# A nanobody against the DjlA N-terminal domain

A glutamine on one of the target's helices stands out at this site, because the starting nanobody's CDR2 meets it through both side-chain packing and backbone hydrogen bonds. The target is a co-chaperone DjlA N-terminal domain-containing protein from Pseudomonadota. All structures and outcomes described here come from computation, and no affinity has been measured.

Target sequence: MIKKIKSFFESHLAVEKSSPEDKQTRLQLATAALLFEISKADFDISEQEQAQIKTLLADQFSLSGSQLDELVALAQSEVRQSTSLYDFTTLINDEYSLDDKKQIIYLLWRVAYADNVLDKYEEAMIRKVAELIYVPHPDFIQMKLSAKEESA

Starting nanobody (VHH): QVQLQESGGGLVQAGGSLRLSCAASGTDSFILDMGWYRQAPGKEREFVATITRFGGTKYADSVKGRFTISRDNAKNTVYLQMNSLKPEDTAVYYCAVRLPGQSRSGGDFGYWGQGTQVTVSS

Folding the sequences together gives this model.
């Protein structure tokens, strides 16, 4: 649940709620959770998708190996629990600008294109996320095209 | 159309510091990545640093530990803090941005500034 994610950061990272570091940590967690949520569409994440998720997280947030491992473990725990997409999208809507949300959609597409074969279920899930976080359709398509060019 | 305005270049003695900045304007376009490249006389343009919207950074080996890239997303502005400058850092420094859906031209970035001269004297 999102509450467990929030509690983990408050207890383990000692980050004040309104600080820029606290916002960055929550964005990292929400992004990681959504990336893993999309990739479990067939009940197993492929090795290629898992590697892509880790690479994207490390690159996008400049995470060290231990920071990355901790983030991945927490995000996978949240995905294994019955976590509503609505809880994640509410957190994103409360905290993040439209441009931050576009970046999230771009990353979701990067995962979906990890093996160069777009899964119809993954596409439907990314569209649902974009609708829930209010990313306009032109931007949704633009992020898709940009991610596809990057994966080629 | 995106316009890039660099500033902060100049003449500095070896061991000194400079801070470059580059503001992107023209449209309210979403900017994926921002970066800095440089070109010394007679050499090809080379990568210096890039930064993602979420703060992920990459640096050329020659500048790691001396240069720090940062960005202000609200202002669409990227900065390059250059410390411990060496004469080999002398170059024209170019700001670059990547936008969604743009065709690739000459690398990972589609829009470039006019450049600002950095000269490091011994």
């Amino acid at each position: 649940m999102i509450k467990k994610i929030k509690s983990f950061f408050e207890s383990h990272l000692a980050v004040e709620k309104s600080s820029p570091e606290d916002k960055q940590t929550r964005l990292q967690l929400a992004t990681a959770a959504l990336l893993f949520e999309i990739s479990k569409a067939d009940f197993d994440i492929s090795e290629q998708e898992q590697a892509q998720i880790k690479t994207l997280l490390a690159d996008q947030f400049s995470l060290s190996g231990s920071q990355l491992d901790e983030l991945v473990a927490l995000a996978q725990s949240e995905v294994r629990q019955s976590t509503s997409l609505y809880d994640f999208t509410t957190l994103i809507n409360d905290e993040y600008s439209l441009d931050d949300k576009k970046q999230i959609i771009y990353l979701l597409w990067r995962v979906a294109y990890a093996d160069n074969v777009l899964d119809k279920y993954e596409e439907a899930m990314i569209r649902k996320v974009a609708e829930l976080i209010y990313v306009p359709h032109p931007d949704f398509i633009q992020m898709k095209l940009s991610a596809k060019e990057e994966s080629a | 159309q995106v316009q890039l305005q660099e500033s902060g270049g100049g003449l500095v003695q070896a061991g000194g510091s400079l801070r470059l900045s580059c503001a992107a304007s023209g449209t309210d376009s979403f900017i994926l990545d921002m970066g800095w490249y440089r070109q010394a006389p007679g050499k090809e343009r080379e990568f210096v640093a890039t930064i993602t919207r979420f703060g992920g950074t990459k640096y050329a080996d020659s500048v790691k530990g001396r240069f720090t890239i940062s960005r202000d997303n609200a202002k669409n502005t990227v900065y390059l803090q250059m410390n411990s400058l060496k004469p080999e850092d002398t170059a024209v420094y170019y700001c670059a941005v990547r936008l969604p859906g743009q065709s690739r031209s000459g690398g990972d970035f589609g829009y470039w500034g006019q450049g600002t001269q950095v000269t490091v004297s011994s």

Residues are numbered sequentially along each chain, without an antibody numbering scheme. The target's glutamine is Gln60. CDR1 and part of CDR2 lie against the target helix bearing Asp99, Asp100 and Gln103, while CDR3 reaches the target's Met143, Ser146 and Glu150. Every replacement is made in the binder, and each design is built on and compared with the running best, initially the starting nanobody.

## The helices bearing Ser146 and Gln103

The first design, with leucine in place of Gly101 in CDR3, is predicted to bind far more weakly. The glycine's backbone forms a hydrogen bond with the target's Ser146, and with leucine no reliable binding arrangement emerges. Glycine lets a loop turn sharply and approach a surface closely, and a bulky side chain may prevent either.

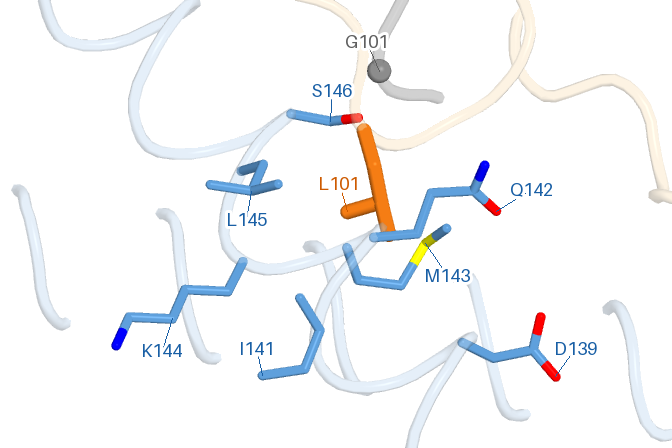
Leucine in place of Gly101, overlaid on the earlier design near target Gln142, Met143 and Ser146, with the old side chain gray, the new one orange and target residues blue. Here and below, any dashes link polar atoms that lie close in one sampled model; only those that persist from model to model count as bonds in the text.

Tryptophan in place of Phe30 in CDR1 is predicted to be severely damaging. The phenylalanine rests against the target's Asp99, Lys102, Gln103 and Met143, whereas the tryptophan design cannot be placed with confidence. The larger indole probably overfills the space between the helices.

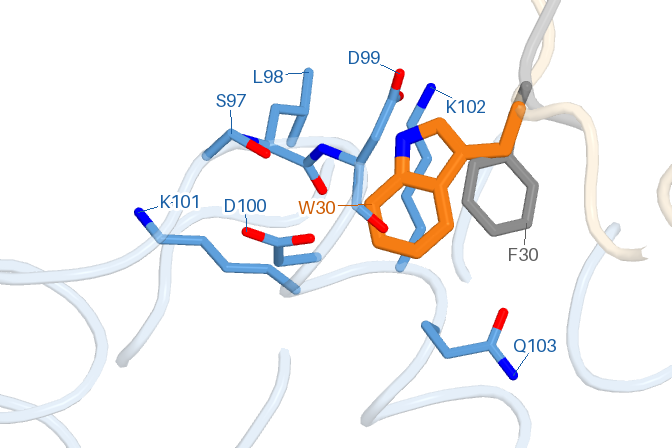
Tryptophan in place of Phe30, overlaid on the earlier design beside target Asp99, Lys102 and Gln103.

Serine in place of Arg53 in CDR2 is predicted to be tolerated, with binding about unchanged. Arginine lies along the target's Asp99 and Gln103 and forms salt bridges with Asp99 and Asp100; serine only grazes Gln60 and Gln103. The nanobody shifts, bringing its Asp28 backbone to target Gln142, its Phe30 to Tyr106 and its Leu32 to Glu150. Meanwhile Phe30 leaves Asp99 and Lys102, and the binder's Phe54 leaves Leu27. The salt bridges thus seem dispensable, perhaps because the new contacts compensate. The starting nanobody remains the running best.

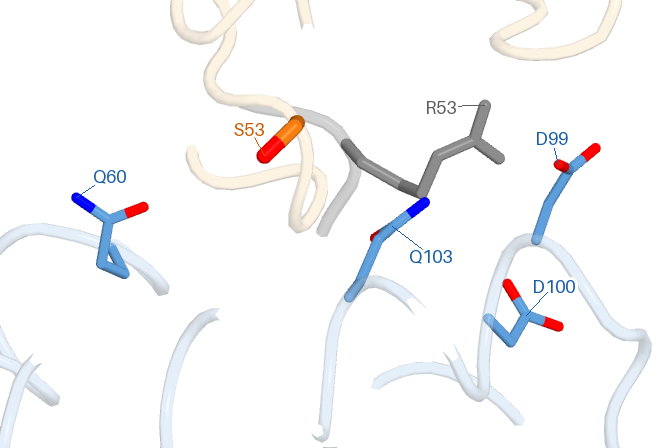
Serine in place of Arg53, with target Gln60, Asp99, Asp100 and Gln103.

With leucine in place of Arg53 and arginine in place of Gly107 in CDR3, the modelled interaction gets weaker. No dependable complex is obtained. Leucine offers the target's aspartates no polar partner, but the replacement of Gly107, which has no steady target contact, could also disturb the loop. Neither can be blamed alone.

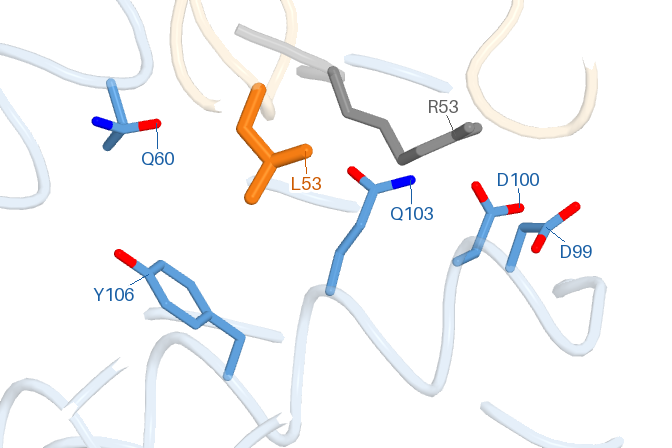
Leucine in place of Arg53, with target Asp99, Asp100 and Gln103.

The design with methionine in place of Phe30 and histidine in place of Arg53 is predicted to bind more tightly. Methionine keeps the ring's contacts with target Asp99, Lys102, Gln103 and Met143. Histidine sits against Asp99, Asp100 and Gln103, exchanging the salt bridges for a hydrogen bond to Asp100, and the binder's Phe54 trades target Leu27 for Tyr96. A flexible thioether and a compact polar ring may follow this helix more closely, although their contributions cannot be separated. Both are carried forward in the new running best.

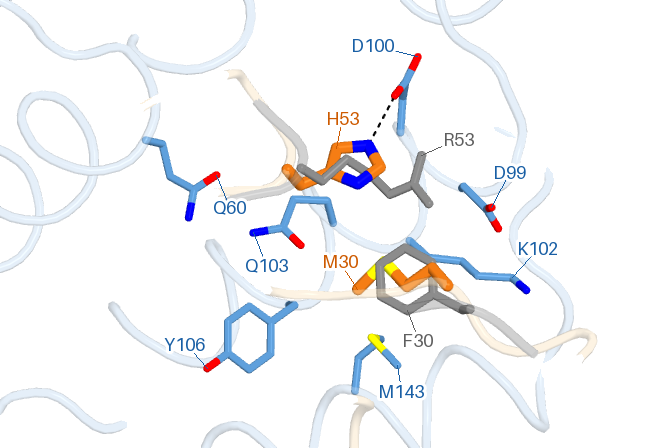
Methionine in place of Phe30 and histidine in place of Arg53, with target Asp99, Asp100, Lys102, Gln103 and Met143.

On this background, leucine in place of Gly101 is predicted to diminish binding sharply. The glycine's backbone bond to target Ser146 again gives way to an uncertain placement of the nanobody. The same result in both backgrounds suggests a constraint local to CDR3.

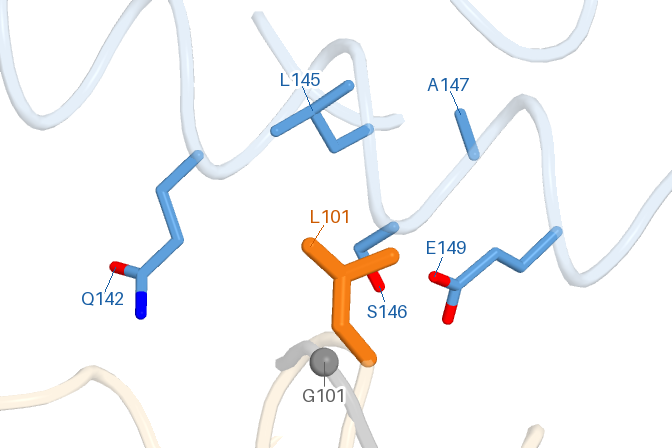
Leucine in place of Gly101, overlaid on the earlier design near target Leu145, Ser146 and Glu149.

Tyrosine in place of Met30, together with glycine in place of Phe54, makes the modelled interaction far weaker. In the running best, Phe54 nestles among the target's Gln60, Phe61, Tyr96, Asp100, Gln103 and Ile104, and the new design finds no convincing fit. Removing that ring would leave a partly hydrophobic pocket empty, while tyrosine might crowd the methionine's place by Lys102. Either could be responsible.

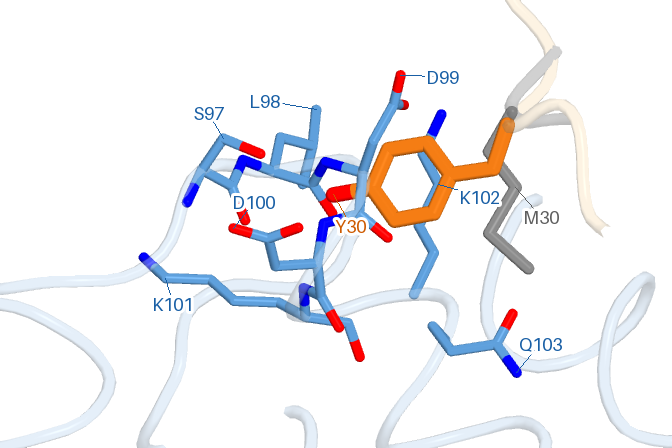
Tyrosine in place of Met30, overlaid on the earlier design beside target Asp99, Lys102 and Gln103.

## The surface around Gln60 and Ser62

Arginine in place of Gly56 in CDR2, combined with serine in place of Gly101, is predicted to be highly damaging. Both glycines bond through their backbones, Gly56 to the backbone of target Gln60 and Gly101 to Ser146. Without them the model settles on no clear complex. Added side chains could obstruct either close approach, so this design does not show whether serine alone would fit.

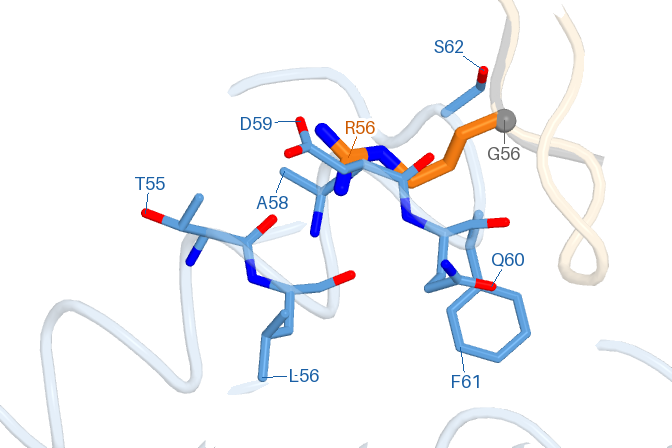
Arginine in place of Gly56, overlaid on the earlier design near target Asp59, Gln60 and Ser62.

With serine in place of Thr52 in CDR2, the nanobody is predicted to bind much more weakly. Threonine leans on the target's Gln60 and hydrogen bonds to its backbone, while the serine design has no well-defined position. Serine retains a hydroxyl but lacks the methyl group, which suggests that the branched shape matters.

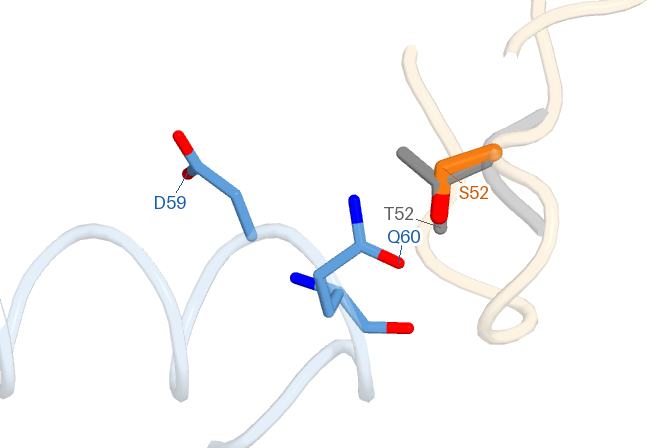
Serine in place of Thr52, overlaid on the earlier design beside target Asp59 and Gln60.

Valine in place of Thr52 is predicted to boost binding. It stays against the target's Gln60 but gives up the hydrogen bond. Valine has nearly the shape of threonine, with a methyl where the hydroxyl was. Taken with the serine result, this implies that filling the space, or supporting the loop with a branched side chain, counts for more than the polar bond. Val52 joins the running best.

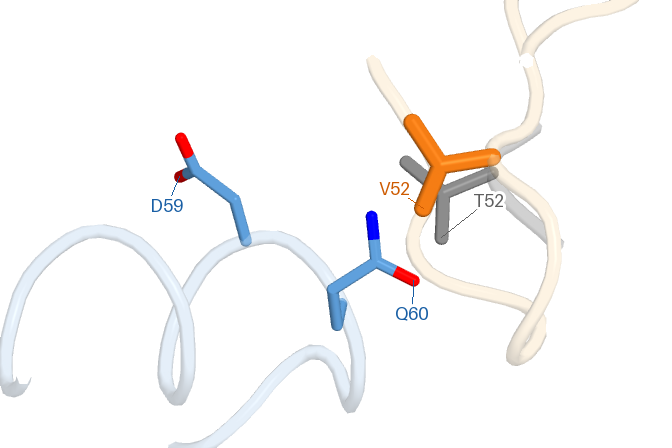
Valine in place of Thr52, with target Asp59 and Gln60.

The modelled interaction gets much weaker with phenylalanine in place of Met30 and serine in place of Gly56. Methionine's contacts around target Lys102 and the glycine's backbone bond to Gln60 have no reliable counterparts in this design. Phenylalanine is accommodated in the starting nanobody, so serine is the likelier cause, though it is not tested alone.

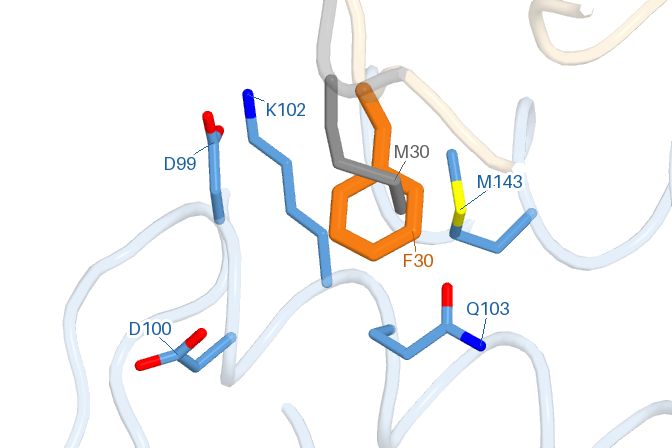
Phenylalanine in place of Met30, overlaid on the earlier design among target Asp99, Lys102, Gln103 and Met143.

Leucine in place of Gly56, as the sole replacement, is predicted to diminish binding greatly. The glycine's backbone pairs with that of target Gln60, and the leucine design yields no trustworthy arrangement. This isolates position 56 and agrees with the designs carrying arginine or serine there. The turn probably needs glycine's small size or its wider range of backbone angles.

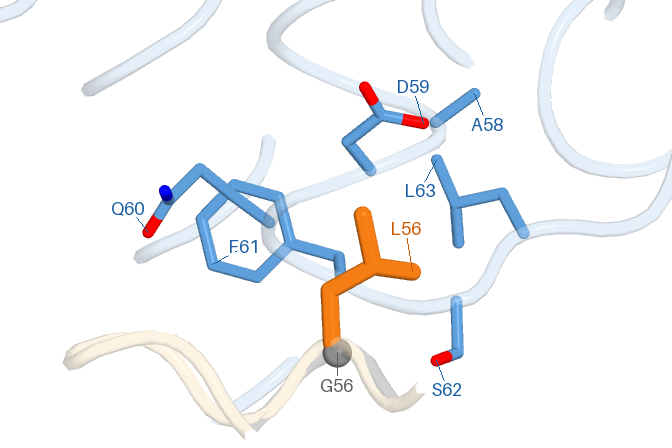
Leucine in place of Gly56, overlaid on the earlier design near target Asp59, Gln60, Phe61 and Ser62.

A design with isoleucine in place of Thr57 in CDR2 and asparagine in place of Gly101 is predicted to bind far more weakly. The original residues form backbone hydrogen bonds with target Ser62 and Ser146, respectively, and the new complex is too uncertain to interpret. Isoleucine preserves threonine's branching and could in principle keep its backbone bond. Earlier results cast suspicion on position 101, but the effects remain entangled.

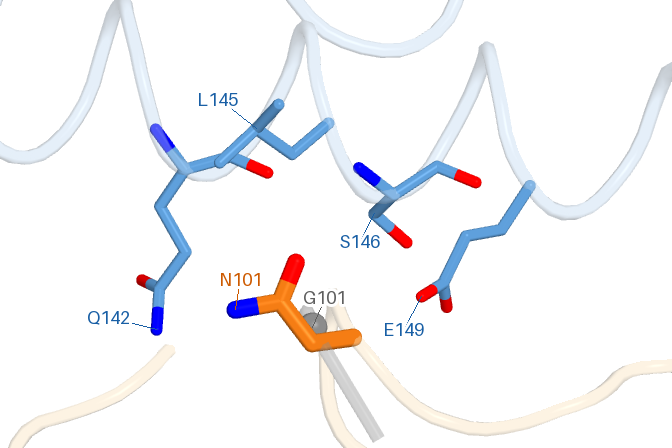
Asparagine in place of Gly101, overlaid on the earlier design near target Gln142, Ser146 and Glu149.

## The region between Gln103 and Ser146

Histidine in place of Pro100 in CDR3 is predicted to be advantageous. Proline touches the target's Gln142 and Met143. Histidine instead lies against Tyr106, Met143 and Ser146 and hydrogen bonds to Gln103 and Ser146, while the binder's Met30 loses contact with Met143. An imidazole offers a flat face for packing and nitrogens that can donate or accept hydrogen bonds. Linking the neighboring helices in this way plausibly explains the gain, and His100 is carried forward.

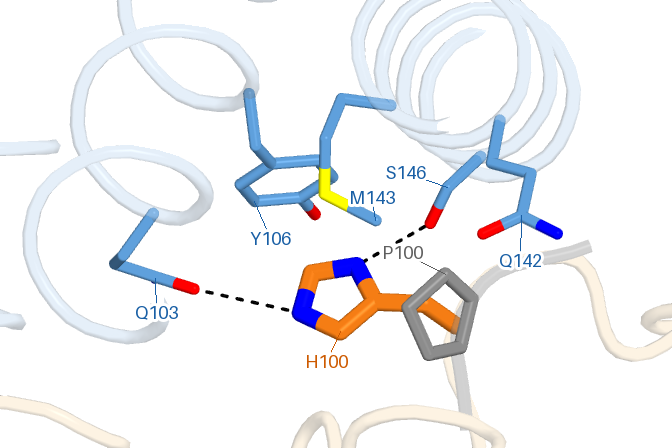
Histidine in place of Pro100, with target Gln103, Tyr106, Gln142, Met143 and Ser146.

## The Phe61 pocket and the loop backbones

Arginine in place of Gly55 in CDR2 is predicted to be severely damaging. The glycine only brushes the target's Gln60 and Ser62, yet its replacement leaves the binding mode unresolved. Such light contacts do not explain the loss; the glycine may instead shape the turn that presents Phe54 and Gly56.

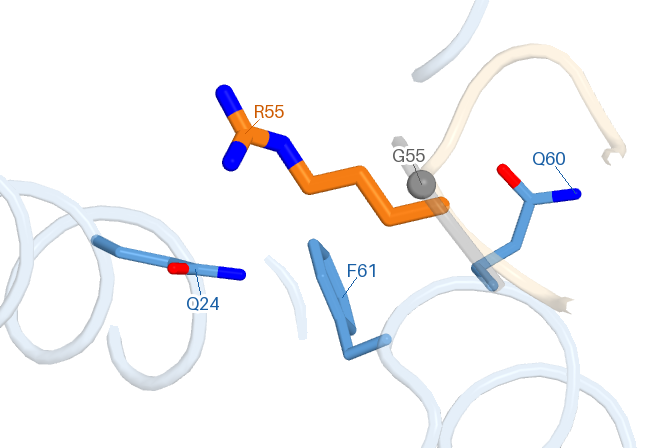
Arginine in place of Gly55, overlaid on the earlier design near target Gln24, Gln60 and Phe61.

With isoleucine in place of Phe54, the modelled interaction gets far weaker. In the running best, phenylalanine fits among target Gln60, Phe61, Tyr96, Asp100, Gln103 and Leu107, and its backbone bonds to Gln60. The isoleucine design cannot be reliably positioned. Hydrophobicity alone appears insufficient, as a shorter, branched side chain probably cannot match the ring's reach and flat surface.

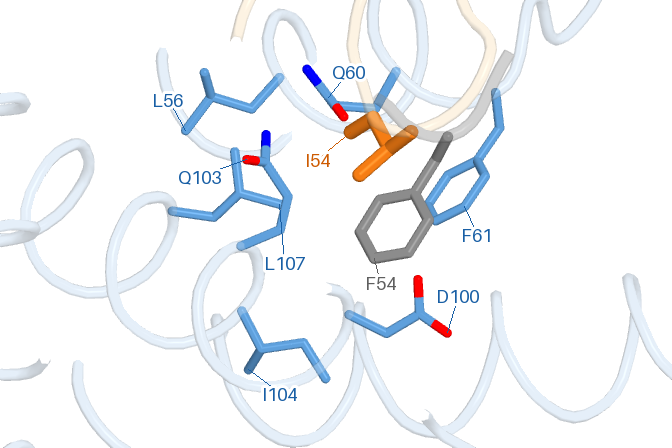
Isoleucine in place of Phe54, overlaid on the earlier design among target Gln60, Phe61, Gln103 and Leu107.

Asparagine in place of Thr57, paired with proline in place of Gly101, is predicted to diminish binding markedly. The original backbones bond to target Ser62 and Ser146, whereas this design produces no credible complex. Proline restricts backbone angles and lacks an amide hydrogen, making it a likely poor substitute for glycine, but asparagine may also contribute.

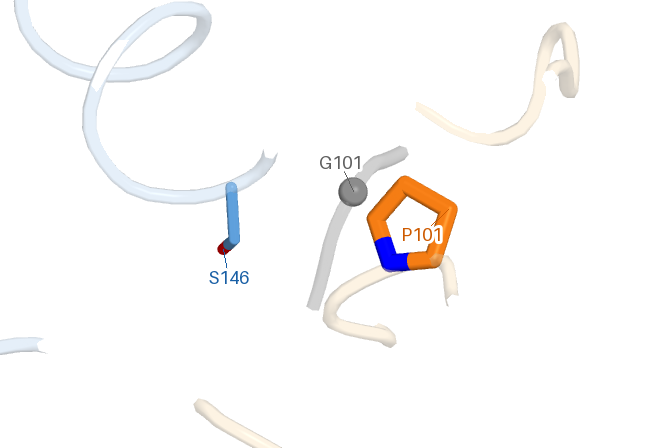
Proline in place of Gly101, overlaid on the earlier design beside target Ser146.

## The complete interface

The best design overall carries methionine in place of Phe30, valine in place of Thr52, histidine in place of Arg53 and histidine in place of Pro100. It is predicted to bind far more tightly than the starting nanobody, with moderate confidence in the modelled interface.

Final nanobody: QVQLQESGGGLVQAGGSLRLSCAASGTDSMILDMGWYRQAPGKEREFVATIVHFGGTKYADSVKGRFTISRDNAKNTVYLQMNSLKPEDTAVYYCAVRLHGQSRSGGDFGYWGQGTQVTVSS

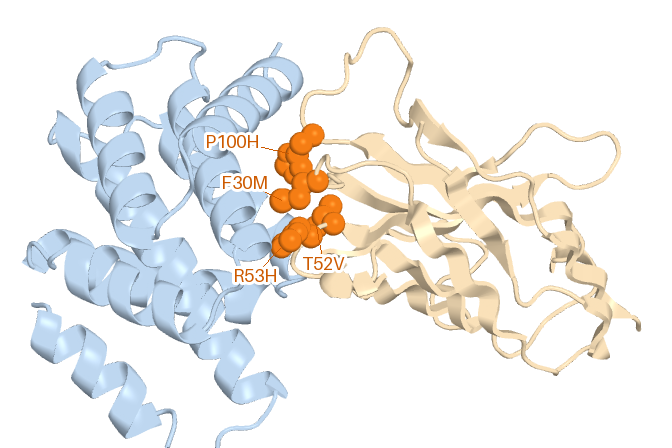
The whole final complex, with the target pale blue, the binder pale orange and side chains that differ from the start shown as orange spheres.

The predictions favor a binder with an aromatic ring at position 54, filling the pocket by target Phe61, and a small, branched, nonpolar side chain at 52 against Gln60. Histidine at 100 suits the mixed packing and hydrogen bonding offered by target Gln103, Tyr106 and Ser146. Flexible Met30 and polar His53 are favored as a pair along the Asp99 helix, where salt bridges appear optional. The binder's Leu32 against Tyr106, its Thr57 backbone at Ser62, and its Arg98 and Arg104 salt bridges with Glu150 complete the modelled interface, although none is tested individually.

The predictions also favor keeping glycine at binder positions 55, 56 and 101, where the loops run close to the target. They argue against adding side chains there, enlarging position 30 to tryptophan, trimming position 52 to serine, or exchanging the ring at 54 for a smaller aliphatic group.